A tyrosine in a surface loop, followed directly by a proline and an isoleucine, is a landmark of this site on poly [ADP-ribose] polymerase from Euteleosteomorpha. The binder is a nanobody of 125 residues, numbered sequentially along its chain rather than by an antibody scheme.

The target sequence is: MYHGTSKQAAVEIQRHGFTPSKDGMLGAGVYVSRDIRKAIKYPIGADDSDRMVLKVKVDVGKVKIIDVQGHDRQYDWHTHGYDTAWVPPGVDMVPSNQQENCVYDPKRIKVMALLKVAILKKLNPSLEVES

The starting nanobody is: EVQLVESGGGLVQPGGSLRLSCAASGFTGRYYYDAWFRQAPGKEREGVSGIFSGTGRTYYADSVKGRFTISSDNAKNTVYLQMNSLRPEDTAVYYCARTEGLGGGVLEPQYYEYWGKGTLVTVSS

The two are predicted to dock like this:
Amino acid sequence: MYHGTSKQAAVEIQRHGFTPSKDGMLGAGVYVSRDIRKAIKYPIGADDSDRMVLKVKVDVGKVKIIDVQGHDRQYDWHTHGYDTAWVPPGVDMVPSNQQENCVYDPKRIKVMALLKVAILKKLNPSLEVES
Amino acid sequence: EVQLVESGGGLVQPGGSLRLSCAASGFTGRYYYDAWFRQAPGKEREGVSGIFSGTGRTYYADSVKGRFTISSDNAKNTVYLQMNSLRPEDTAVYYCARTEGLGGGVLEPQYYEYWGKGTLVTVSS
């Protein structure tokens, strides 16, 4: 899975681990995607030379699928015994071809590689799609 | 052409109130997040409050919870921030922002695609 961030934040994550978001579309947790196209555009408005994609391994545990806005478990899946929440691609929550994973416990996430966005786009020109 | 325009900033005494407005135009999506961010001199931009268009779910930074209220008027394409019990530490430029593709927390500015130019709020005796 992938997580897009700044170069500065990538260094912090390698040293101290992920800091979970307090509130997002799926509540509290660390947001990661299997779709690298989602990850390469963050931070929004930054130059690609200031962006970094973290390749991560995630111990997903018990997964809750959230496939609609207003799903009963959209914000409380963790308190109902799930370790991750997943929004599949092509559902009426996010743009098609994109997906979202929310990992409640950052200890389930291991950083495997740091990928420079400028290099990724040079090696795969299809990633040059303007967001 | 999309646009976000803030208004309602000004000078107010501590304990006073202000209401900020953010008028949106040119947007066509039905699912988006609107949020208020603020930046004080010498500080980083921080999330204040957010609202989701689909359900009206609201989000608040701990520092403003109970004092600030976010709301929306879909007929006017406008988002409001009611700021009560204002303190000197609330002094900042307040920005309205929108995203249709949230990649993390609602109050994290790195996920916001569109920004207004800001409105100054000064809380001083």
């Amino acid at each position: 899975m992938y997580h897009g961030t700044s170069k500065q934040a990538a260094v912090e994550i390698q040293r101290h681990g992920f800091t979970p978001s307090k509130d997002g579309m799926l509540g509290a947790g660390v947001y990661v995607s299997r779709d690298i196209r989602k990850a390469i555009k963050y931070p929004i408005g930054a130059d690609d030379s200031d962006r970094m994609v973290l390749k991560v391994k995630v111990d997903v545990g018990k997964v809750k699928i959230i496939d609609v806005q207003g799903h009963d478990r959209q914000y409380d899946w963790h308190t109902h015994g799930y370790d991750t929440a997943w929004v599949p691609p092509g559902v009426d929550m996010v743009p098609s071809n994109q997906q979202e994973n929310c990992v409640y416990d950052p200890k389930r996430i291991k950083v495997m590689a740091l990928l420079k966005v400028a290099i990724l786009k040079k090696l795969n020109p299809s990633l040059e799609v303007e967001s | 052409e999309v646009q976000l325009v803030e208004s309602g900033g000004g000078l107010v005494q501590p304990g006073g109130s202000l209401r900020l407005s953010c008028a949106a135009s040119g947007f066509t999506g039905r699912y988006y997040y609107d949020a208020w961010f603020r930046q004080a001199p010498g500080k980083e931009r921080e999330g204040v409050s957010g609202i989701f268009s689909g359900t009206g779910r609201t989000y608040y930074a701990d520092s403003v919870k109970g004092r600030f209220t976010i709301s929306s008027d879909n007929a006017k394409n406008t988002v409001y921030l009611q700021m009560n019990s204002l303190r000197p530490e609330d002094t900042a430029v307040y920005y309205c922002a929108r995203t249709e593709g949230l990649g993390g927390g609602v109050l994290e500015p790195q996920y916001y695609e569109y920004w207004g130019k800001g409105t100054l709020v000064t809380v001083s005796s």

Every structure here is computed, and the effect of each substitution is inferred from those predictions rather than measured.

## Positions 59 and 102

In the starting binder, Tyr59 of CDR2 rests against target Asp23, and Leu102 of CDR3 against target Gly24. Do p.Tyr59Ser and p.Leu102Phe together compromise predicted binding?

They don't; they strengthen it, and both are carried forward. Ser59 hydrogen-bonds to Asp23, while Phe102 lies against target Met25, Val94 and Pro95 and makes a backbone hydrogen bond to target Lys38. A hydroxyl plausibly suits the carboxylate, and a ring the nonpolar patch, but neither substitution can be credited alone.

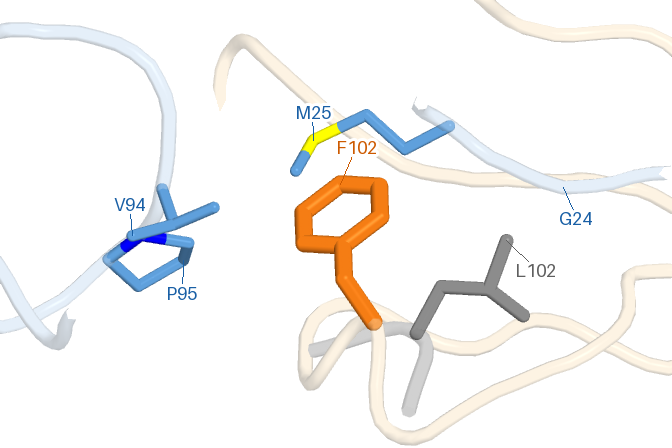
The p.Leu102Phe substitution, old side chain gray and new orange, with target Gly24, Met25, Val94 and Pro95 in blue. Here and below, any dashes link polar atoms that lie close in one sampled model; the discussion ignores those that don't recur across predictions.

## Position 29

Binder Gly29, in CDR1, has no lasting contact with the target. Does p.Gly29Phe improve, impair or maintain binding?

It is predicted to improve it, and joins the best design so far. The ring covers target Met93, Val94 and Pro95. Burying this nonpolar stretch apparently outweighs the losses, which include the salt bridge from binder Arg30 to target Asp92.

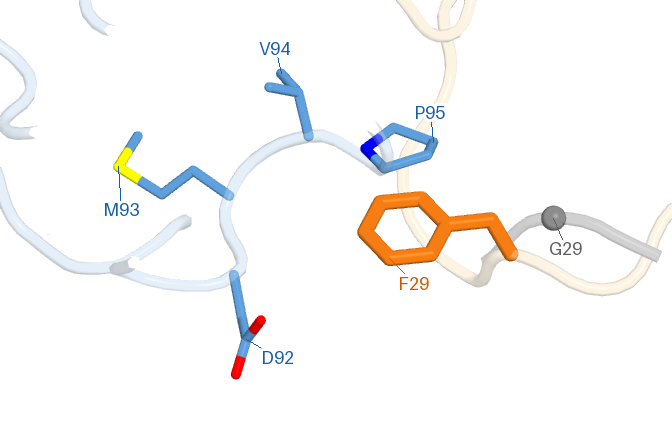
The p.Gly29Phe substitution with target Asp92, Met93, Val94 and Pro95.

## Positions 58 and 105

Binder Thr58 only grazes target Asp23, while the backbone of binder Gly105 hydrogen-bonds to target Ser21. Would p.Thr58Ala with p.Gly105Arg be worth keeping?

No, predicted binding declines steeply. The variant has no reliable pose from which to read contacts. Arginine may crowd a place where CDR3 runs close to the target, though the alanine could also contribute.

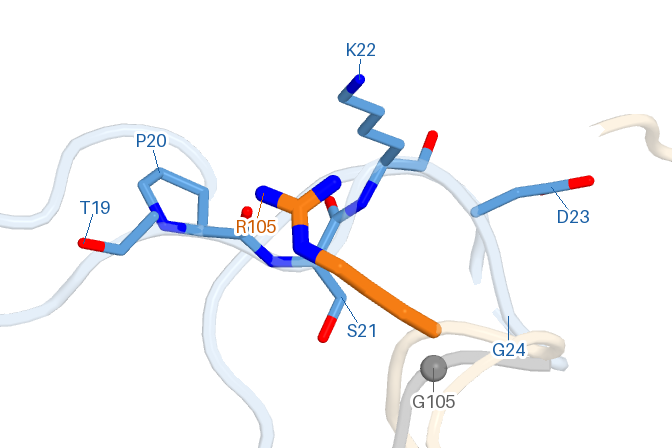
The p.Gly105Arg substitution, laid onto the earlier design's pose, with target Ser21, Lys22, Asp23 and Gly24.

## Positions 103 and 112

In CDR3, Gly103 lightly touches target Tyr31, Lys38, Tyr42 and Glu100, and Tyr112 brushes target Ile44. Do p.Gly103Leu and p.Tyr112Trp make the binder less effective?

Yes, it is predicted to be less effective. Trp112 still only brushes Ile44. Leu103 forms a backbone-to-backbone hydrogen bond with target Met25, and binder Gly101 loses its backbone bond to Lys38. The leucine may displace the loop, but the two effects cannot be separated.

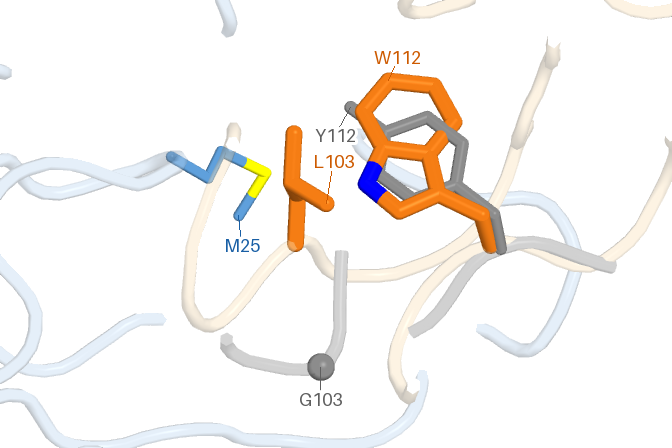
The p.Gly103Leu and p.Tyr112Trp substitutions, with the old binder laid onto the new pose and target Met25 drawn.

## Position 30

Binder Arg30 now lacks any steady partner on the target. Is the p.Arg30Lys variant better, worse or tied?

The prediction is a tie, so arginine stays. Lysine finds no partner either, and exchanging one unengaged positive side chain for another seems to matter little.

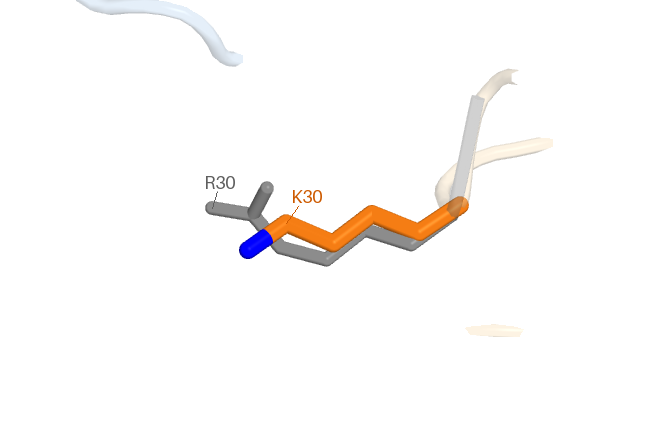
The p.Arg30Lys substitution, with no target residue near enough to draw.

## Positions 103 and 111

Binder Gly103 skims the target around Tyr42, and binder Tyr111 leans on that same tyrosine. Are p.Gly103Ile and p.Tyr111Arg good or bad for binding?

They are predicted to be very bad. Arg111 still meets Tyr42, and Ile103 makes a backbone bond with target Met25, but binder Phe29 loses all of target Met93, Val94 and Pro95. This suggests a shift in the binder's seating, which either substitution might cause.

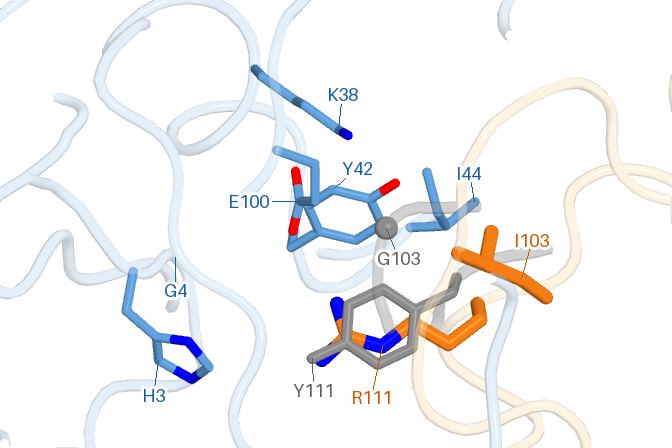
The p.Gly103Ile and p.Tyr111Arg substitutions with target His3, Lys38, Tyr42, Ile44 and Glu100.

## Position 100

The binder's Glu100, in CDR3, sits against target Pro95. Does p.Glu100Gln compromise binding?

Yes, predicted binding is compromised. Glutamine keeps the Pro95 contact, so the contacts do not explain the result. The two side chains are similar in shape, which hints that the negative charge matters.

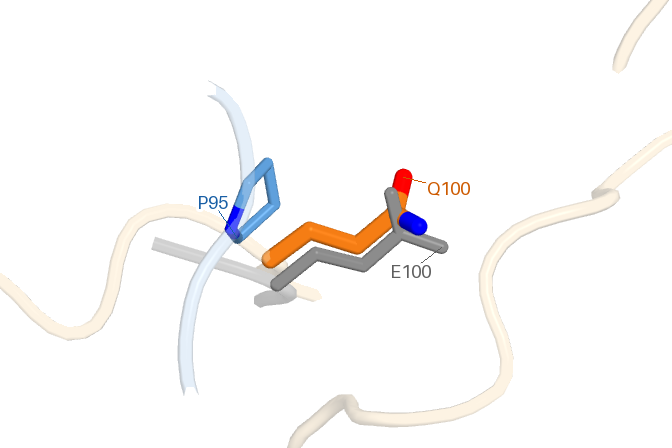
The p.Glu100Gln substitution with target Pro95.

## Position 57

In the best design so far, CDR2 residue Arg57 forms a salt bridge with target Asp23 and lies along target Tyr75. Is p.Arg57Val expected to improve, impair or maintain binding?

It is expected to impair it severely. Valine retains contact with Tyr75 but cannot pair with Asp23. Losing that charge pair is the likely cost.

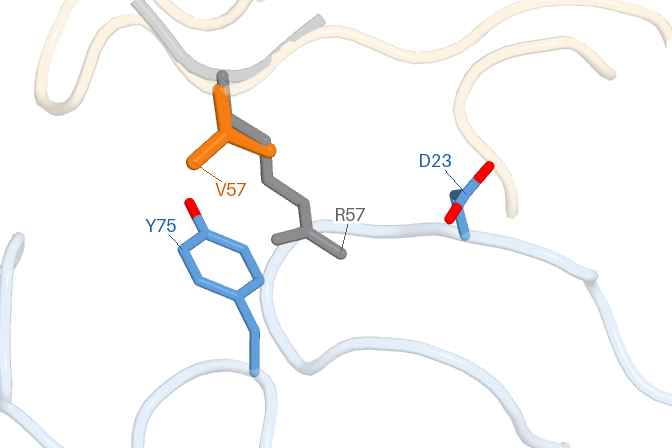
The p.Arg57Val substitution with target Asp23 and Tyr75.

## Positions 33 and 103

Binder Tyr33, in CDR1, contacts target Gly24, and binder Gly103 has only glancing contacts. If p.Tyr33Phe and p.Gly103Leu were adopted, would they be worth keeping?

No, modelled binding falls sharply. Phe33 settles against target Met25 and Leu103 against target Tyr31, while binder Gly101 loses its bond to target Lys38. Every variant with a larger residue at 103 has fared worse, suggesting little room there, though each carries a second substitution.

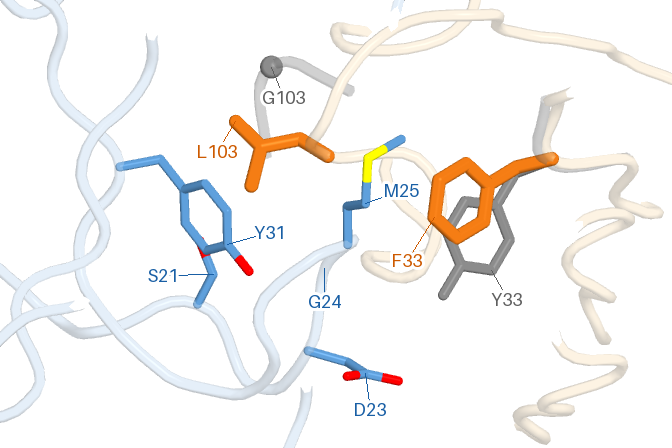
The p.Tyr33Phe and p.Gly103Leu substitutions, with the old binder laid onto the new pose and target Gly24, Met25 and Tyr31 drawn.

## Position 104

Binder Gly104, in CDR3, makes faint contact with target Ser21, Asp23, Gly24, Tyr31 and Glu100. Does p.Gly104Tyr render the binder less effective?

Yes, far less effective in the prediction, and no dependable pose emerges. A glycine with so many neighbours probably occupies a space too tight for a ring, or adopts a backbone shape that tyrosine resists.

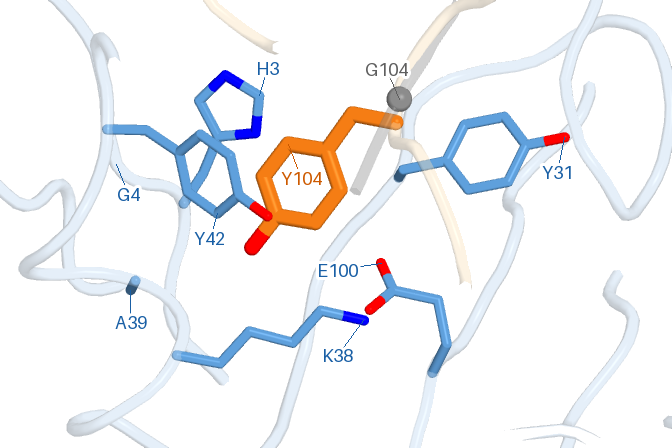
The p.Gly104Tyr substitution with target His3, Tyr31, Lys38, Tyr42 and Glu100.

## Position 102

Binder Phe102 nestles against target Met25 and Val94. Which describes the p.Phe102His variant: better, worse or tied?

It is predicted to be worse. Histidine leaves both residues and only skirts target Lys38, Tyr42 and Glu100. Its smaller, more polar ring is presumably a poorer match for the hydrophobic patch.

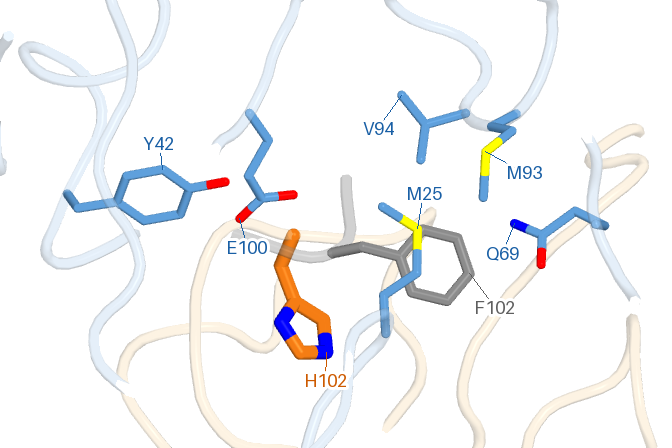
The p.Phe102His substitution with target Met25, Tyr42, Val94 and Glu100.

## Position 57 again

Binder Arg57 reaches both Asp23 and Tyr75 of the target. Is the polar, neutral replacement p.Arg57Asn good or bad for binding?

It is very bad for predicted binding, and the variant cannot be placed with confidence. Asparagine and valine both lack arginine's length and charge, so polarity alone appears insufficient.

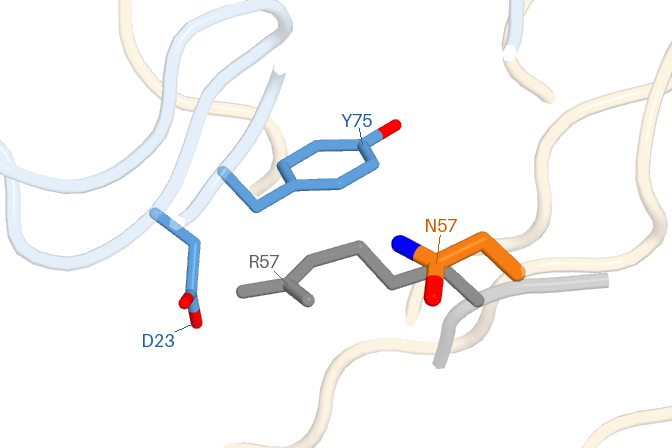
The p.Arg57Asn substitution with target Asp23 and Tyr75.

## Position 52

Binder Phe52, in CDR2, presses against target Gln69. Does p.Phe52Tyr compromise binding?

Yes, computed binding weakens. Tyrosine keeps the contact and adds a hydrogen bond to Gln69, but binder Gly101 loses its bond to target Lys38. The new bond may not repay the cost of taking a hydroxyl out of water, although the contacts leave the cause uncertain.

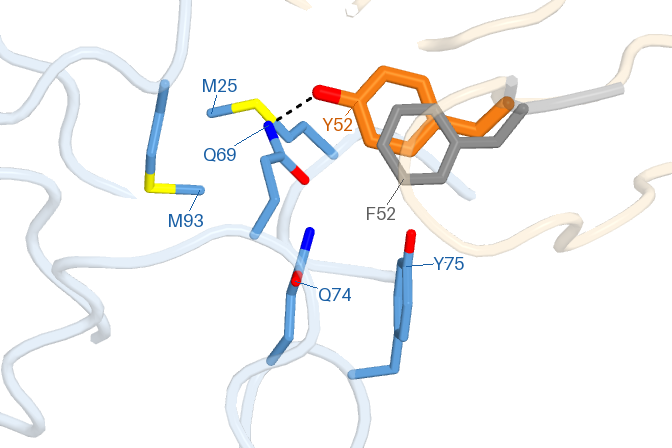
The p.Phe52Tyr substitution with target Met25, Gln69, Gln74, Tyr75 and Met93.

## Position 112

Binder Tyr112 has just a marginal contact with target Ile44. Does p.Tyr112Met improve, impair or maintain binding?

It is predicted to improve it, and is carried forward. Methionine hardly reaches Ile44 either, but binder Glu113 now rests on that residue and binder Val106 on target Gly24. The salt bridge from binder Asp62 to target Lys22 disappears. The benefit looks indirect, with a flexible side chain perhaps letting CDR3 settle where tyrosine and tryptophan do not.

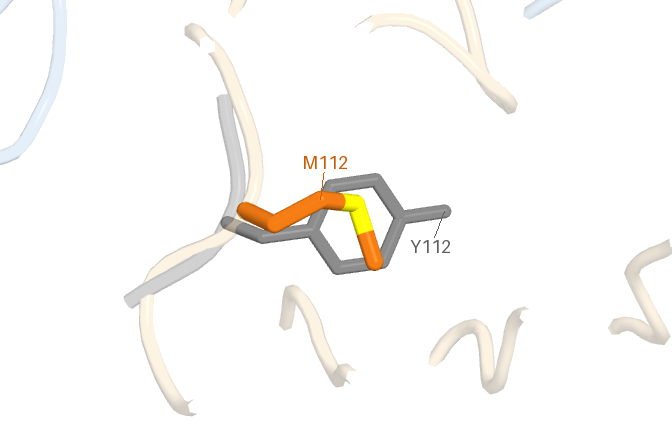
The p.Tyr112Met substitution, with no target residue close enough to show.

## Positions 29 and 111

Binder Phe29 spans target Met93, Val94 and Pro95, and binder Tyr111 adjoins target Tyr42. Would p.Phe29His with p.Tyr111Phe be worth adopting?

No, predicted binding drops greatly. His29 keeps only Pro95, while Phe111 still contacts Tyr42, and the binder's hydrogen bonds from Gly101 to target Lys38 and from Glu108 to target Ser21 are lost. Reduced nonpolar burial at 29 is a plausible cause, but the missing hydroxyl at 111 may also count.

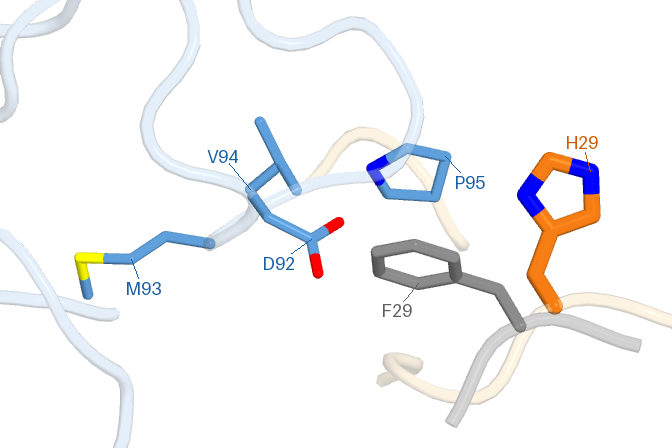
The p.Phe29His substitution with target Asp92, Met93, Val94 and Pro95.

## What the target wants

The best design overall carries p.Gly29Phe, p.Tyr59Ser, p.Leu102Phe and p.Tyr112Met. Its interface is modelled with confidence, and it is predicted to bind far better than the starting nanobody.

Its sequence is: EVQLVESGGGLVQPGGSLRLSCAASGFTFRYYYDAWFRQAPGKEREGVSGIFSGTGRTSYADSVKGRFTISSDNAKNTVYLQMNSLRPEDTAVYYCARTEGFGGGVLEPQYMEYWGKGTLVTVSS

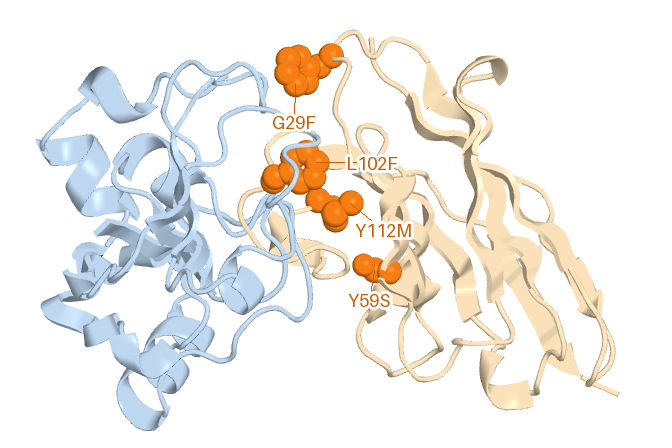
The final complex, target pale blue and binder pale orange, with side chains that differ from the start as orange spheres.

The predictions favor phenylalanines at binder positions 29 and 102, covering the target's nonpolar Met25, Met93, Val94 and Pro95. They favor a long, positive arginine at 57 to engage target Asp23 and Tyr75, with Ser59 also bonding to Asp23. Glutamate is preferred to glutamine at 100, and phenylalanine to tyrosine at 52.

Along CDR3, the models favor keeping the glycines at 103 to 105, with direct evidence only for 104. This loop hydrogen-bonds to target Ser21, Asp23, Lys38 and Ile44, holds Tyr111 against target Tyr42, and does better with a flexible methionine than with tyrosine at 112. The changes the predictions disfavor are bulk in that glycine run, histidine at the hydrophobic patch, and short neutral side chains at 57.